Designing a minibinder against a Mesorhizobium DUF4376 protein

The starting design is a 64-residue minibinder, modelled with its fourth strand paired alongside a strand of the target, a DUF4376 domain-containing protein from Mesorhizobium. All structures and outcomes here are computed predictions, not measurements, and only experiments could confirm them.

Target: MMDASAIVAVSFQDGSVGRMQLFGGSADEEIQVQVDQNTETWAAIGLKAVSWHRCELTDFPVDHHDFRNAWTVADGKIVVDLEKAREVTRQRLRAERAPVLAEKDIDAFKAMEAGDTAALAVVSAEKQRLRDITQLPAIEAAKTIADLRAVKLGGQQSPATSTPQLSSRRKETPQCA

Starting binder: NKDDFDVRKFDDGAIEVIDKDGLFTMRIYKKDNKYYVSYLERYGGVYSEEEVDELIKKYIKEVQ

Binder V37, Y39 and E41 make backbone hydrogen bonds to target F23, Q21 and R19, respectively. Binder L40 sits among target V10, F12, G18, M20 and W42. The binder's other strands cover the target helix bearing Q37 and T41, while its R42–Y43 loop reaches target D14, S16, L47 and N69.

1. E41→M/E49→D is favored by the calculation over the starting design. Binder position 41 keeps its backbone bond to target R19 but gives up the salt bridge, which D49 now supplies from the binder's helix. Binder Y29 also gains a hydrogen bond to target E30. Both mutations carry forward in the running best.

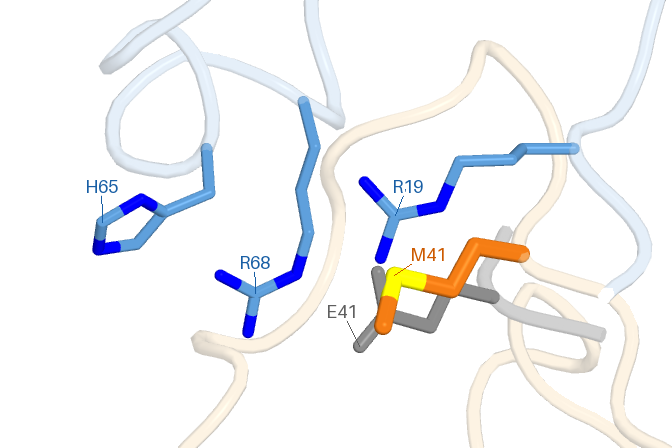
E41→M near target R19, H65 and R68, with the old side chain gray, the new one orange and target residues blue. Each close-up shows one of several predicted models, with close polar atoms joined by dashes; some don't hold up in repeat predictions, and the text doesn't count them.

2. R27→Y/Y36→L/Y43→P is a far poorer predicted binder than the running best. Previously, binder R27 hydrogen-bonds to target Q37, binder Y36 lies against target G24 and E30, and binder Y43 touches target S16, V17, W71 and T72. The mutant has no reliable pose, so its contacts cannot be read.

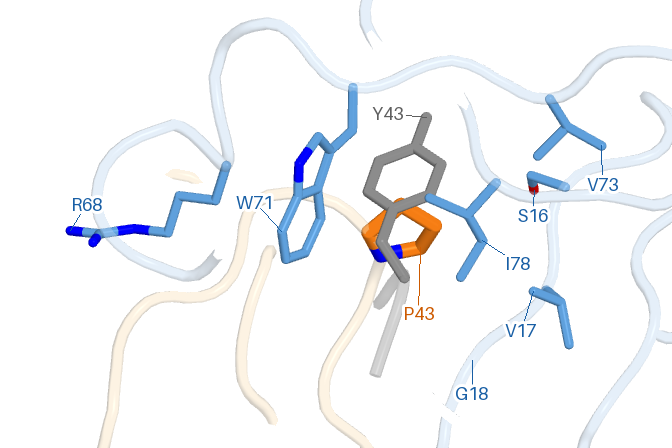
Y43→P laid onto the earlier pose, near target S16, V17, R68 and W71.

3. With R27→Y/Y43→P, computed binding falls steeply, so the previous loss does not require Y36→L. The binder shifts, and its Y27 only grazes target Q34 and Q37. Binder P43 rests on target V17 and bonds to target R68 through its backbone, but proline lacks the amide hydrogen to donate a backbone bond to V17.

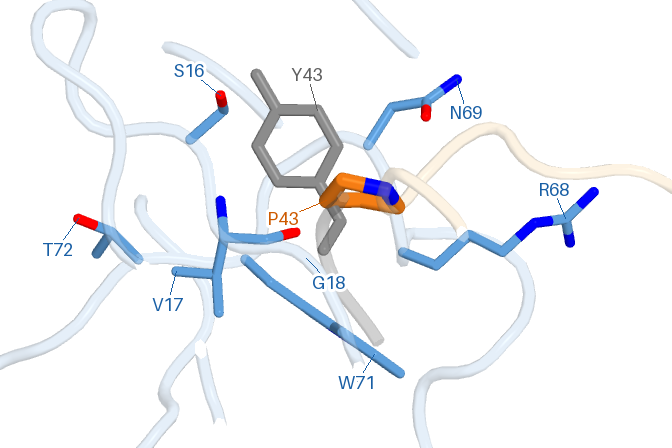
Y43→P beside target S16, V17, R68 and W71.

4. V37→L/D49→Y is strongly disfavored by the calculation, and no dependable pose emerges. Binder V37 had paired with and leaned on target F23, while binder D49 held the salt bridge to target R19. Losing that charge may matter, as may replacing valine with a residue less suited to strands.

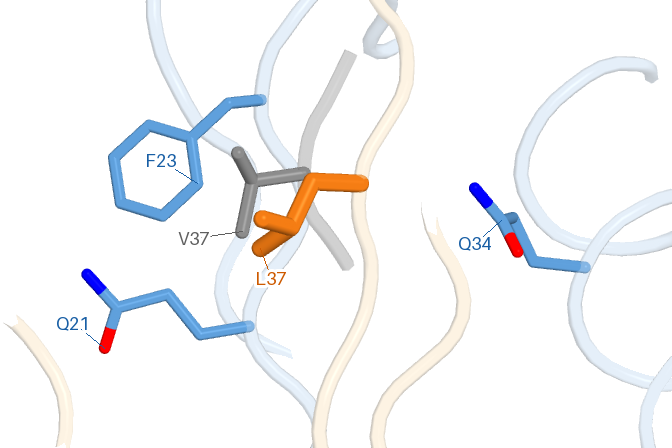
V37→L near target Q21, F23 and Q34.

5. R27→Q/L40→P is expected to hurt greatly, leaving the binder's placement uncertain. The mutations remove the binder arginine that meets target Q37 and the leucine nestled by target F12, M20 and W42. A proline in mid-strand plausibly distorts the paired edge, although its effect is not isolated.

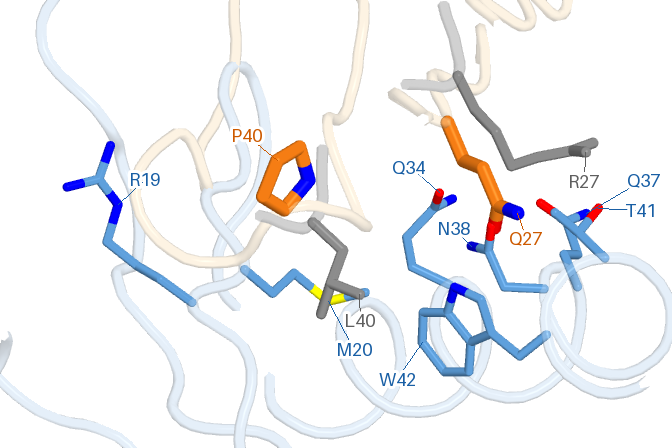
L40→P and R27→Q laid onto the earlier pose, near target M20, Q37 and W42.

6. After D6→N/Y43→P, computed binding goes down. Binder position 6 has no lasting target contact in either form. P43 touches only target V17, without the tyrosine's backbone bond or wider packing, and binder R42 loses its salt bridge to target D14. The loop appears less well seated in this mutant.

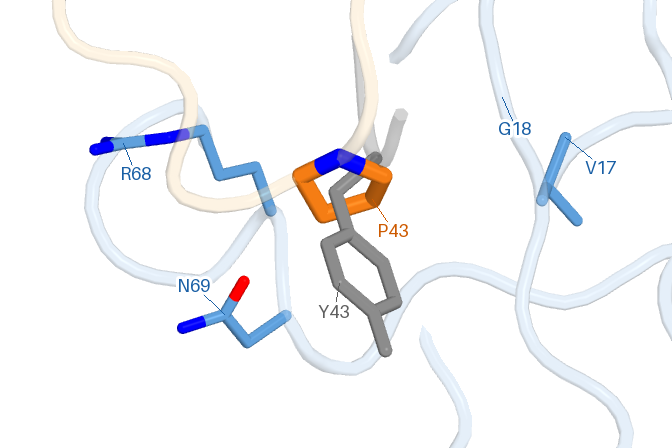
Y43→P near target V17, R68 and N69, with the old binder laid onto the new pose.

7. R27→P/Y39→Q/R42→K makes a much poorer predicted binder. Binder P27 touches target N38 but has no bond to target Q37. Binder Q39 keeps the strand pairing while losing the ring's packing on target Q21 and F23. Binder K42 reaches target F12, S16 and L47, without the salt bridge to target D14. Any of these losses could contribute.

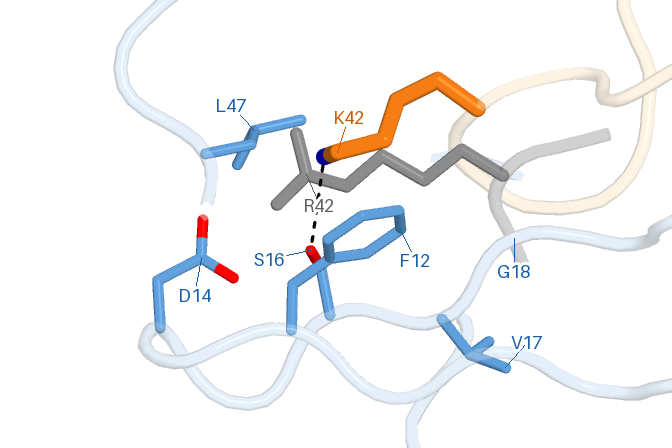
R42→K among target F12, D14, S16 and L47.

8. Y36→R/L40→F leaves computed binding about level, and the running best stands. Binder R36 adds a salt bridge to target E30 and a bond to the target G24 backbone, while binder F40 meets the same pocket residues as leucine. Hydrogen bonds from binder E16, T25 and K34 disappear, perhaps offsetting the gains. The pocket seems to have room for a ring.

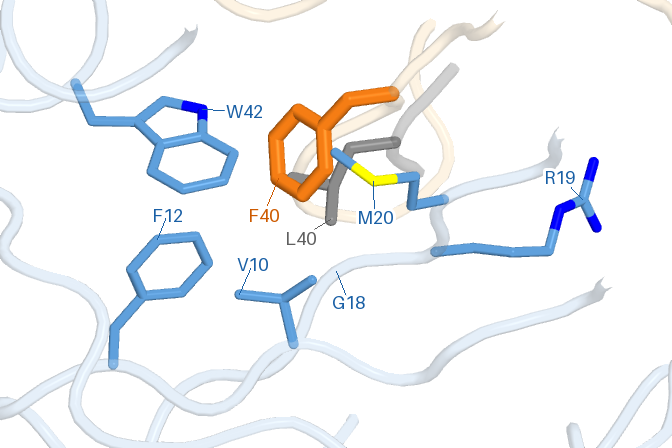
L40→F among target V10, F12, M20 and W42.

9. I18→L/Y43→M is disfavored by the calculation. Binder L18 scarcely reaches target T41, against which isoleucine had packed. Binder M43 keeps the backbone bond to target V17 but trades target W71 and T72 for R68 and N69. Isoleucine and leucine are the same size, so the thinner contact at T41 probably reflects shape.

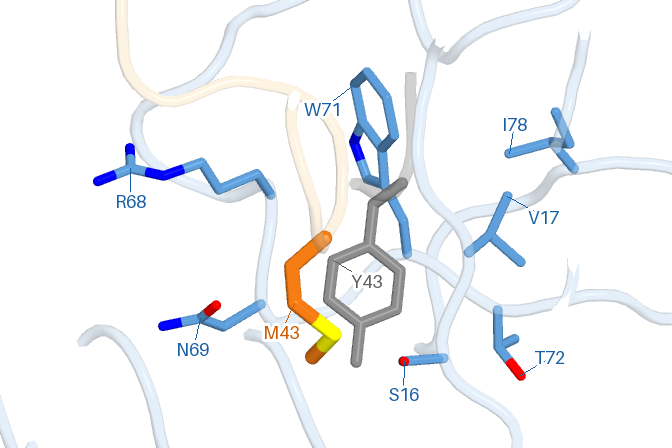
Y43→M near target S16, V17, R68 and N69.

10. L23→N/Y35→F/L40→M is expected to hurt. Binder position 23 has no regular target contact, and position 35 only brushes the target, before and after. Binder M40 stays in the pocket but no longer touches target V10 or R19, suggesting a less complete fit. Binder K34 also lets go of target G24.

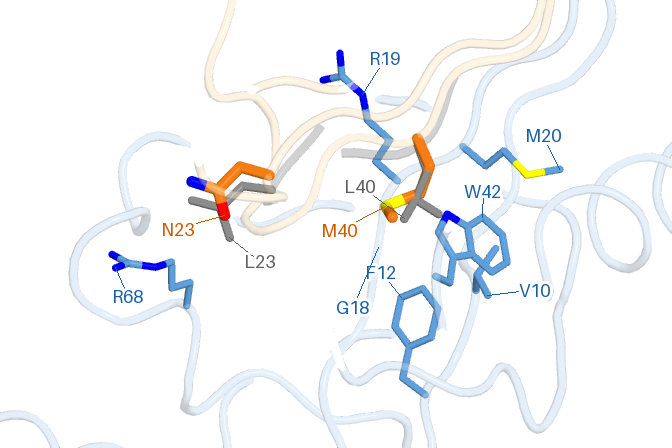
L40→M and L23→N with target V10, F12, M20, W42 and R68.

11. L23→N/Y36→V/D53→E is a poorer predicted binder. Binder N23 again makes no lasting contact, and the smaller V36 keeps target G24 but loses target E30. Binder E53 bonds to the target M1 backbone, and binder K31 pairs with target E30. These polar gains apparently fail to offset the losses, which include binder K34's hold on target G24.

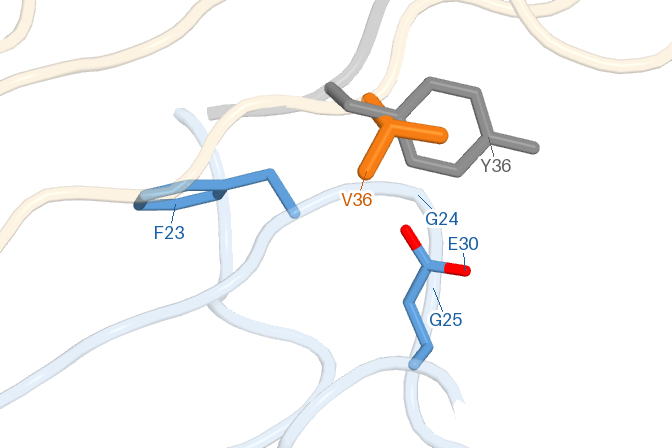
Y36→V near target F23, G24 and E30.

12. Y35→F/Y39→K lowers computed binding. Binder F35 remains at the fringe of the interface. Binder K39 retains the strand pairing and still lies on target Q21 and F23, but the side-chain hydrogen bond to Q21 is gone. Tyrosine may suit this site because it offers both a flat ring and a hydroxyl.

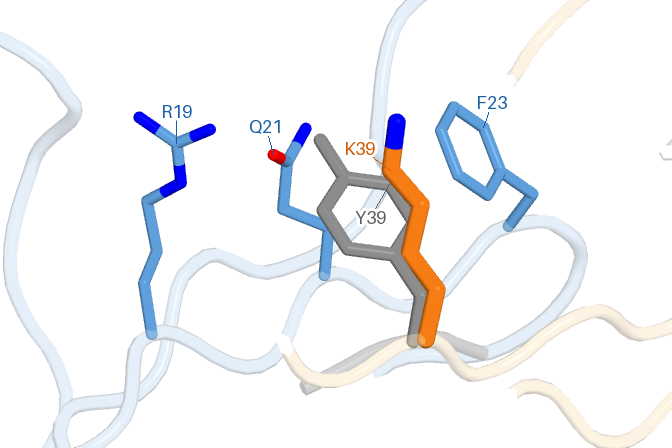
Y39→K beside target R19, Q21 and F23.

13. I18→V/M41→Y/Y43→F is heavily disfavored by the calculation. Binder V18 still touches target T41, and binder Y41 adds packing on target R19. Binder F43, however, moves to target R68 and N69 and loses the backbone bond to target V17. Binder Y29 also loses its bond to target E30. These modest changes do not fully explain so large a drop.

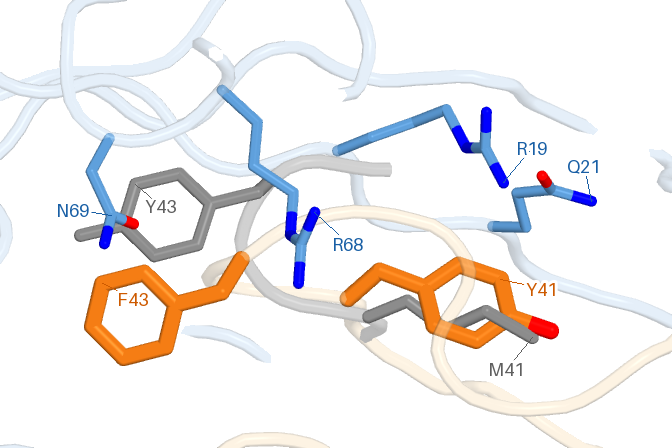
Y43→F and M41→Y near target R19, Q21, R68 and N69, with the old binder laid onto the new pose.

14. For E16→I/T25→N, computed binding drops sharply. Binder I16 cannot make glutamate's side-chain hydrogen bond to target T41 and hardly touches it. Binder N25 still bonds to target W42 but no longer packs against it. The pose shifts and binder R42 parts from target D14, suggesting that these helix contacts help position the whole binder.

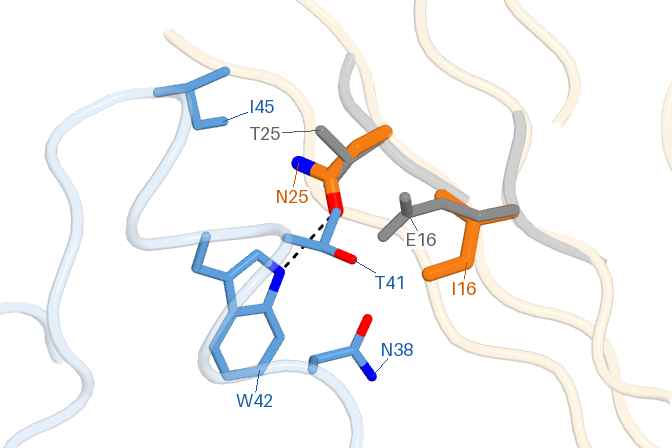
T25→N and E16→I near target N38, T41 and W42, with the old binder laid onto the new pose.

15. E16→D/R27→Y/E62→L is a better predicted binder. Binder D16 keeps the hydrogen bond to target T41 and adds packing there. Binder Y27 bonds to target Q37 and lies across Q37 and N38, while L62 has no steady contact. Binder R8 and F10 engage target E40, and binder Y43 moves from target S16 to R68. Y27 sits closer than in mutant 3, so its fit seems to depend on the accompanying mutations. All three enter the running best.

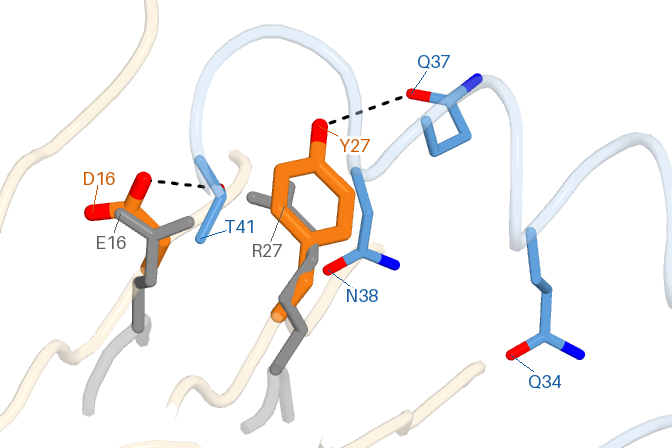
R27→Y and E16→D along target Q34, Q37, N38 and T41.

16. R42→N/Y43→S is expected to hurt badly. Binder R42 had bonded to target S16 and rested on target L47, whereas N42 touches target R68 instead. Binder S43 leaves R68 for target H65. The shorter side chains probably cannot maintain the loop's hold, despite new contacts between binder S38 and target Q34.

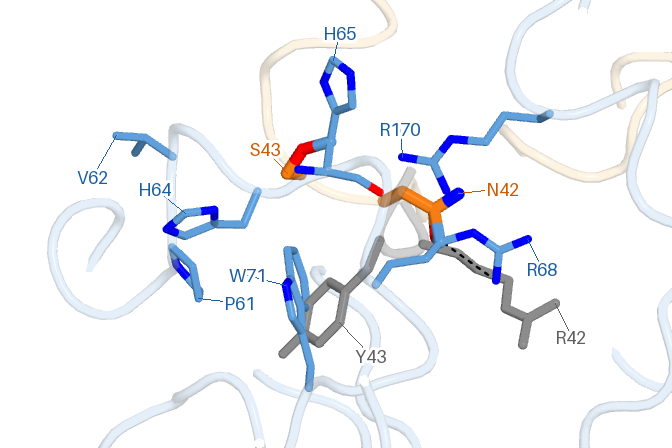
R42→N and Y43→S near target H65, R68 and W71.

17. With D12→S/Y43→P, computed binding goes up. Binder position 12 has no lasting target contact either way. Where tyrosine touched only target R68, P43 packs against target V17, R68 and W71 and makes a backbone bond to R68. In mutants 2, 3 and 6, proline displaced a tyrosine bonded to V17. That bond is already absent here, so the swap may cost less, though S12 could also contribute. Both mutations are kept.

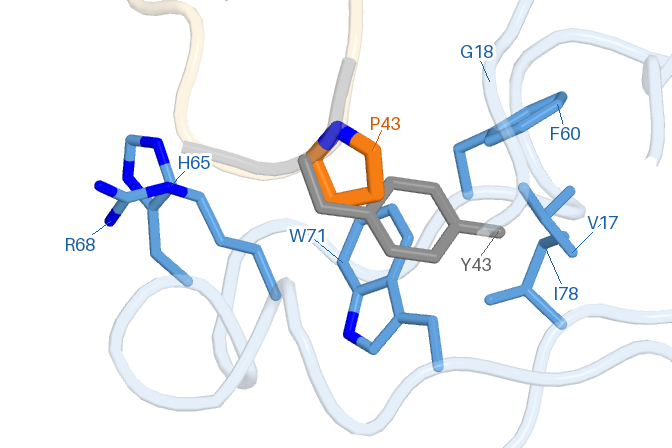
Y43→P among target V17, R68 and W71.

Mutant 17 is the overall best, a far better predicted binder than the start, with a confidently modelled interface. It carries D12→S/E16→D/R27→Y/E41→M/Y43→P/E49→D/E62→L.

Final binder: NKDDFDVRKFDSGAIDVIDKDGLFTMYIYKKDNKYYVSYLMRPGGVYSDEEVDELIKKYIKLVQ

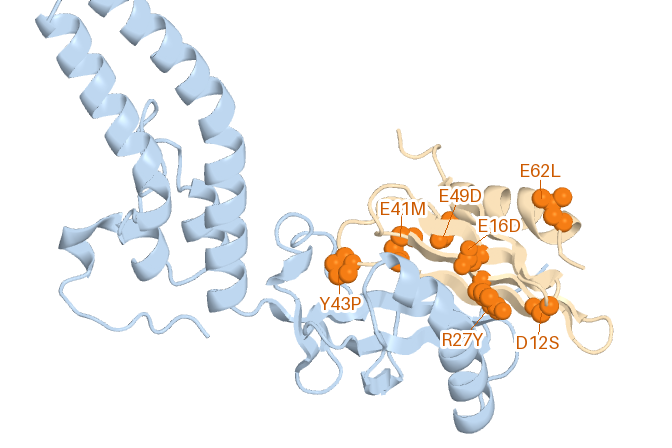
The final complex, with the target pale blue, the binder pale orange and side chains that differ from the start as orange spheres.

The predictions favor an intact binder strand at positions 37–41, paired with target F23, Q21 and R19. It carries valine at 37, tyrosine at 39 and a large hydrophobic residue at 40 for the pocket by target F12 and W42, where leucine serves and phenylalanine appears tolerated. Against the target helix, they favor an acidic hydrogen-bond acceptor at binder 16, isoleucine at 18, threonine at 25 and, alongside D16, tyrosine at 27. In the binder loop, they favor arginine at 42 and, in the final background, proline at 43 against target V17, R68 and W71.

The calculations argue against proline within the binder's strands, a nonpolar residue at 16, losing the ring at 39 and shortening both loop side chains together. Since every mutant combines mutations, these preferences are inferences, and those at binder positions 27 and 43 depend on the rest of the sequence.